Engineer: The target is a DUF4936 domain-containing protein: MNLYVYYKFLVDELPGVSSVVQRVQEQLAKEFPGLEFDLLKRPNKDDAGRETWMEIYILSDAVLPQFRLRLDQLALEEGLPHPRLNELFVPIDS

The starting nanobody is: EVQLVESGGGLVQPGGSLRLSCAASGFTEDDLFMSWVRQAPGKGLEWVATILISAGLADYVDSVKGRFTISRDNAKKSLYLQMNSLRAEDTAVYYCAKLDGKTEAFDSRGQGTLVTVSS

Analyst: All structures and binding outcomes here are computational predictions, and none has been measured.

Engineer: Numbering each chain sequentially, what do L52Q and D59S in the binder's CDR2 do?

Analyst: The variant scores far below the starting design. Originally, Leu52 rests against target Leu69 and Gln73, while Asp59 touches Leu69 and forms a salt bridge with target Arg68. The variant has no reliable pose. Losing either the hydrophobic side chain or the charge could be responsible.

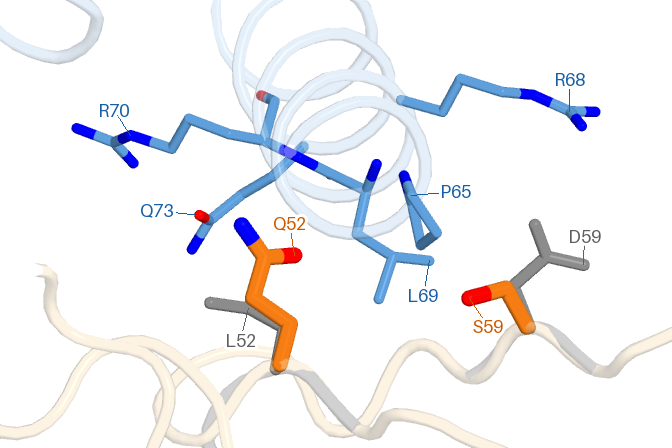
L52Q and D59S overlaid on the earlier pose near target Arg68, Leu69 and Gln73, with old side chains gray, new ones orange and target residues blue. These views use one predicted model apiece and draw its polar contacts as dashes; some don't hold up in repeat predictions, and the text doesn't count them.

Engineer: What about T50A with A55R, also in CDR2?

Analyst: That pair is far inferior by the score. Thr50 normally meets target Leu69, and Ala55 meets target Gln73. The new contacts are uncertain, but alanine may leave a gap, or arginine may crowd the target's helix.

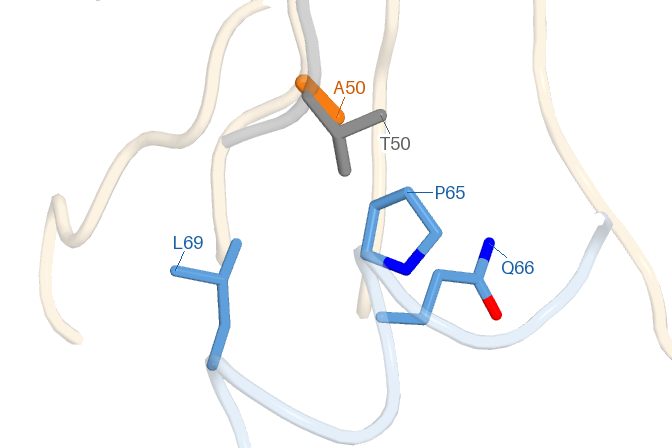
T50A overlaid on the earlier pose, beside target Pro65, Gln66 and Leu69.

Engineer: And E104G in CDR3?

Analyst: It scores far below the start. Glu104 hydrogen-bonds to target Ser60 and lies against target Val63. Glycine has no side chain for either job and can loosen the loop, which may be why no convincing complex emerges.

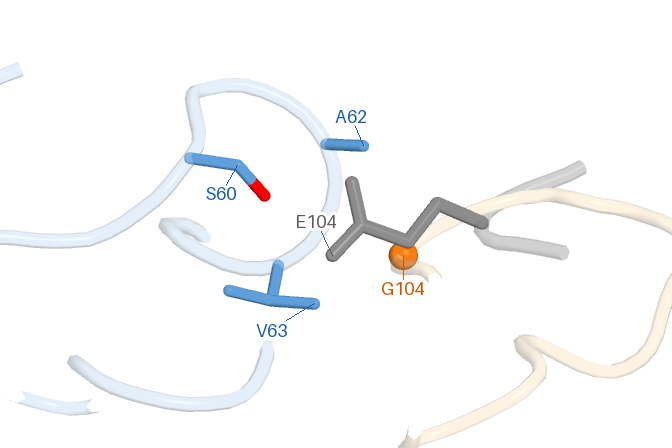
E104G with target Ser60, Ala62 and Val63.

Engineer: How do L52F and L57S fare in CDR2?

Analyst: By the score, they are greatly inferior. Both leucines contact target Gln73, and Leu52 also reaches target Leu69. The variant cannot be placed with confidence. Phenylalanine may fit poorly despite being hydrophobic, or serine may cover too little surface.

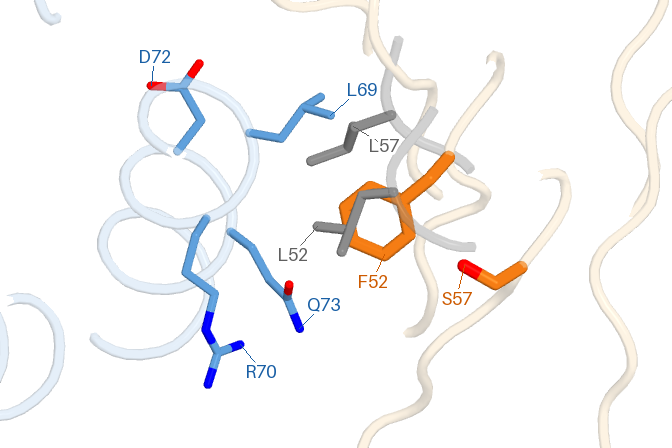
L52F and L57S with target Leu69, Arg70, Asp72 and Gln73.

Engineer: What happens with F33Y in CDR1 and I51W in CDR2?

Analyst: The score falls far below the start's. Binder Phe33 sits against target Phe32 and Gln66, whereas Ile51 only grazes target Leu69. Without a dependable new pose, an awkwardly buried hydroxyl and an oversized tryptophan are both plausible causes.

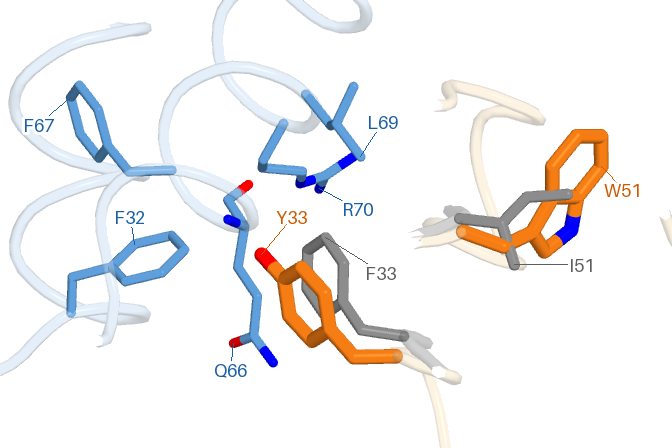
F33Y and I51W overlaid on the earlier pose, near target Phe32, Gln66 and Leu69.

Engineer: And L57R alone?

Analyst: It too scores far below the start. Leu57 leans on target Gln73, and arginine yields no trustworthy arrangement. I infer that this spot suits a nonpolar side chain better than a long, charged one.

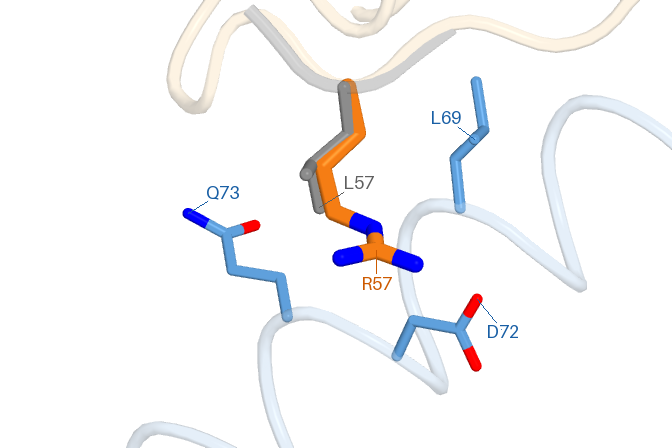
L57R overlaid on the earlier pose, beside target Leu69, Asp72 and Gln73.

Engineer: What does T50N do?

Analyst: This variant is far inferior by the score, and its pose is unresolved. Asparagine is close to threonine in size but lacks its methyl group and beta branching, which may matter against target Leu69.

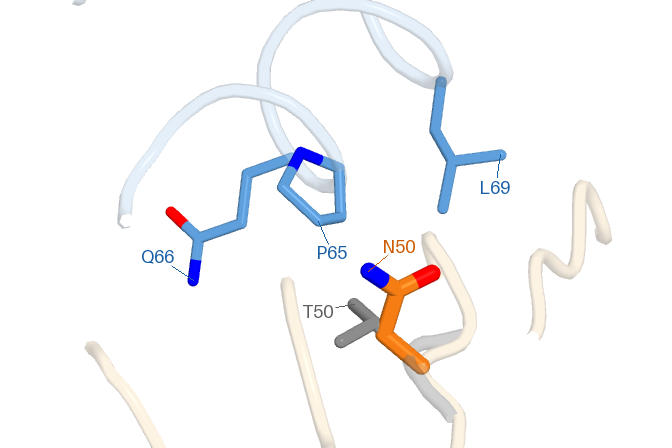
T50N overlaid on the earlier pose, near target Pro65, Gln66 and Leu69.

Engineer: And T50F at the same position?

Analyst: It also scores far below the start, with no credible pose to preserve the contact with target Leu69. Since both a more polar and a larger hydrophobic residue lose, threonine's compact shape probably matters. The alanine variant agrees, though it carries a second mutation.

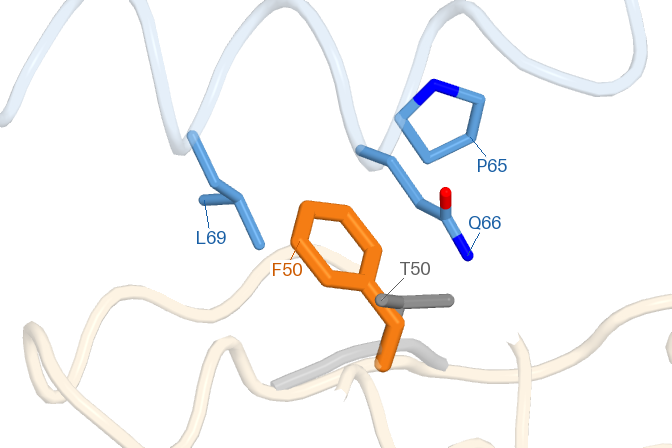
T50F overlaid on the earlier pose, near target Pro65, Gln66 and Leu69.

Engineer: What about F106Y in CDR3?

Analyst: It scores above the start and becomes the running best. Phe106 has no consistent target contact, while tyrosine just brushes target Ala62. The hydroxyl adds reach, but so faint a contact hardly explains the gain.

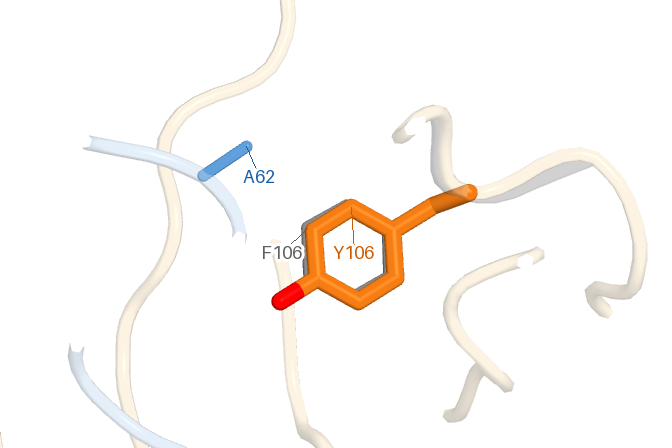
F106Y with target Ala62.

Engineer: With Tyr106 kept, how does L52Y compare?

Analyst: It scores below the running best. Tyrosine retains leucine's contacts with target Leu69 and Gln73, and adds packing and a hydrogen bond to target Arg70. However, the pose shifts, suggesting that the ring is accommodated at the expense of the overall fit. Leu52 stays.

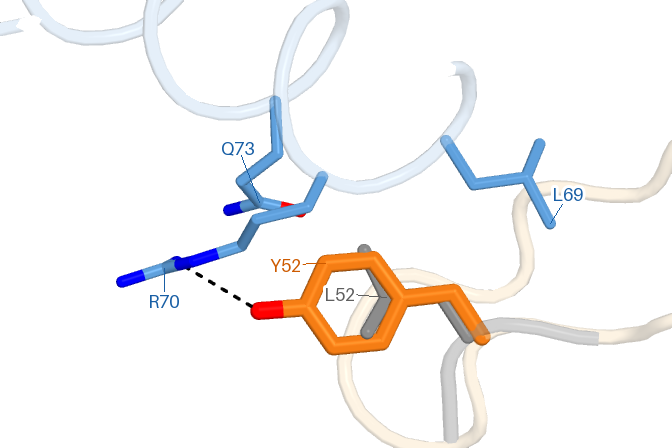
L52Y with target Leu69, Arg70 and Gln73.

Engineer: What comes of I53L in CDR2 with G101L in CDR3?

Analyst: The pair is superior by the score, and both carry forward. Position 53 makes no lasting contact before or after. Leu101, unlike the glycine, nestles against target Phe32, Val63 and Gln66. Covering that largely hydrophobic patch is a plausible benefit, although neither mutation is tested alone.

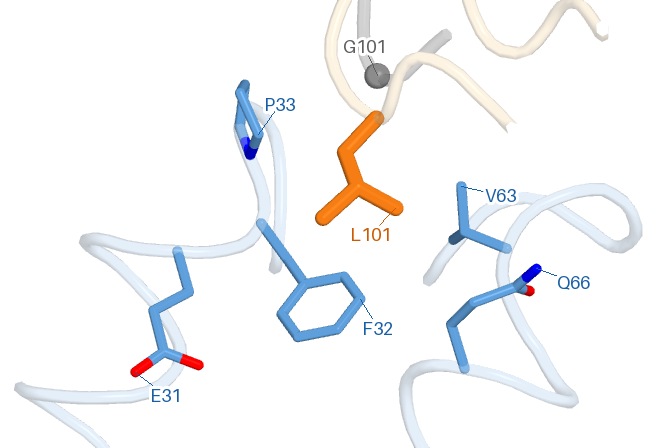
G101L with target Phe32, Val63 and Gln66.

Engineer: And S35H in CDR1 with E104D in CDR3?

Analyst: They score far below the running best. Ser35 lightly touches target Gln66, and Glu104 engages target Ser60 and Val63. The variant gives no reliable pose. Histidine may be too bulky, or aspartate, despite keeping the charge, too short to reach Ser60.

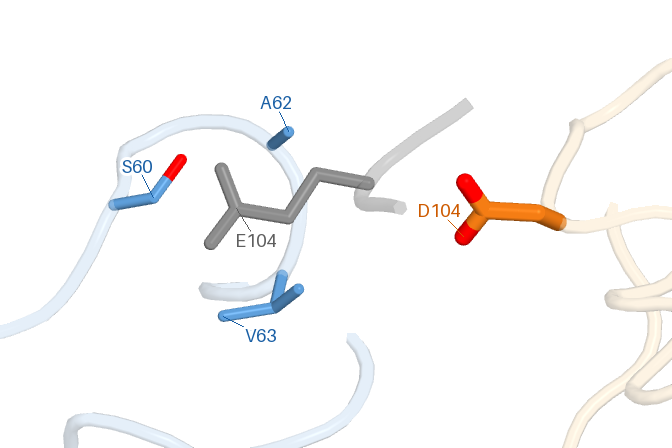
E104D overlaid on the earlier pose, beside target Ser60, Ala62 and Val63.

Engineer: How about S54D in CDR2 and A105E in CDR3?

Analyst: This variant scores above the running best and replaces it. Ser54's hydrogen bond to target Gln73 disappears, and neither new acidic residue holds a target contact. Elsewhere, binder Leu32 now meets target Arg70, and Glu104 gains target Ala62. The benefit may be indirect, and it cannot be assigned to either mutation.

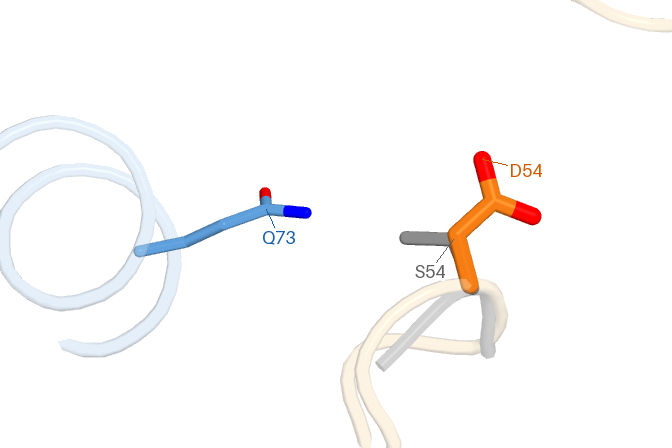
S54D with target Gln73.

Engineer: What do M34L in CDR1 and K102A in CDR3 change?

Analyst: The score is about level with the running best, so neither is kept. Position 34 has no stable target contact either way, and both lysine and alanine at 102 merely skim target Pro33, consistent with minor roles.

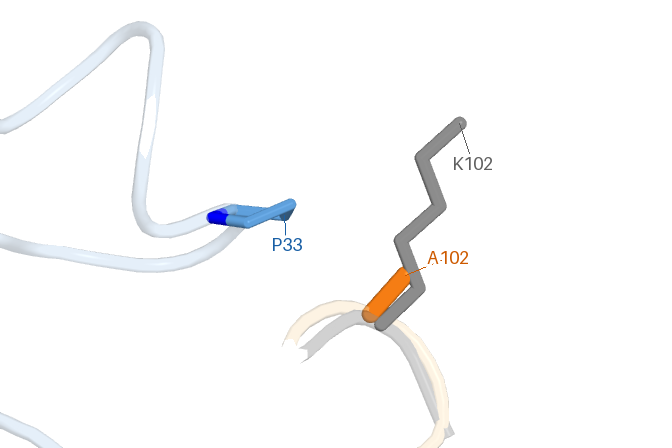
K102A with target Pro33.

Engineer: And S35A in CDR1?

Analyst: It is inferior by the score, so serine stays. In the running best, Ser35 hydrogen-bonds to target Gln66. Alanine lacks the hydroxyl, and binder Leu101 also loses its contact with Gln66. Serine may help organize the packing around that glutamine.

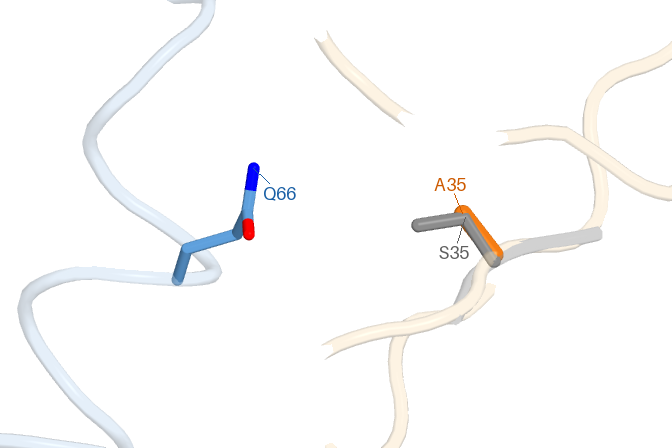
S35A with target Gln66.

Engineer: What about K102A with T103S, both in CDR3?

Analyst: They score about the same as the running best, which stands. Position 102 still grazes target Pro33, and 103 has no regular contact before or after. The bond from Ser35 to target Gln66 is lost here too, without evident cost, so that bond alone probably does not explain S35A.

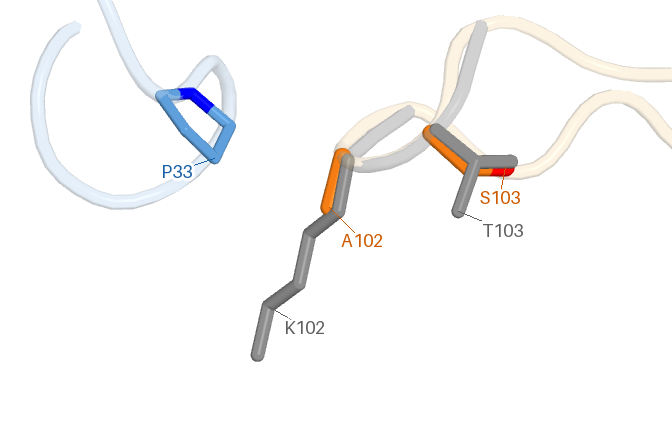
K102A and T103S with target Pro33.

Engineer: Which design is best overall?

Analyst: The one carrying I53L, S54D, G101L, A105E and F106Y. It scores far above the start, with moderate confidence in its predicted interface. Its sequence is: EVQLVESGGGLVQPGGSLRLSCAASGFTEDDLFMSWVRQAPGKGLEWVATILLDAGLADYVDSVKGRFTISRDNAKKSLYLQMNSLRAEDTAVYYCAKLDLKTEEYDSRGQGTLVTVSS

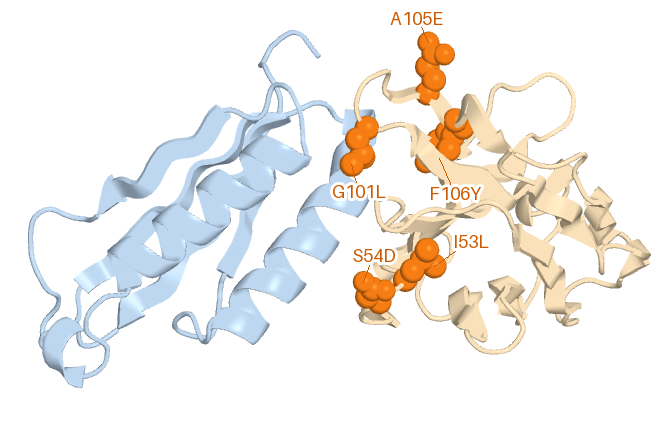
The final complex, with the target pale blue, the binder pale orange and side chains that differ from the start as orange spheres.

Engineer: What does this target want from a binder?

Analyst: The predictions favor closely fitting, mostly nonpolar side chains along the target's helix. In CDR2, that means compact Thr50 against target Gln66 and Leu69, Leu52 against Leu69 and Gln73, and Ala55 and Leu57 beside Gln73. Binder Phe33, Leu99 and Leu101 cover the patch formed by target Phe32, Val63 and Gln66. The favored polar residues are a small serine at 35, facing target Gln66, and a long glutamate at 104, reaching target Ser60.

They disfavor reshaping Thr50, putting an aromatic ring at 52 or arginine at 57, and trimming Ser35 or Glu104. The predicted gains come from variants that leave these residues intact and change positions around them.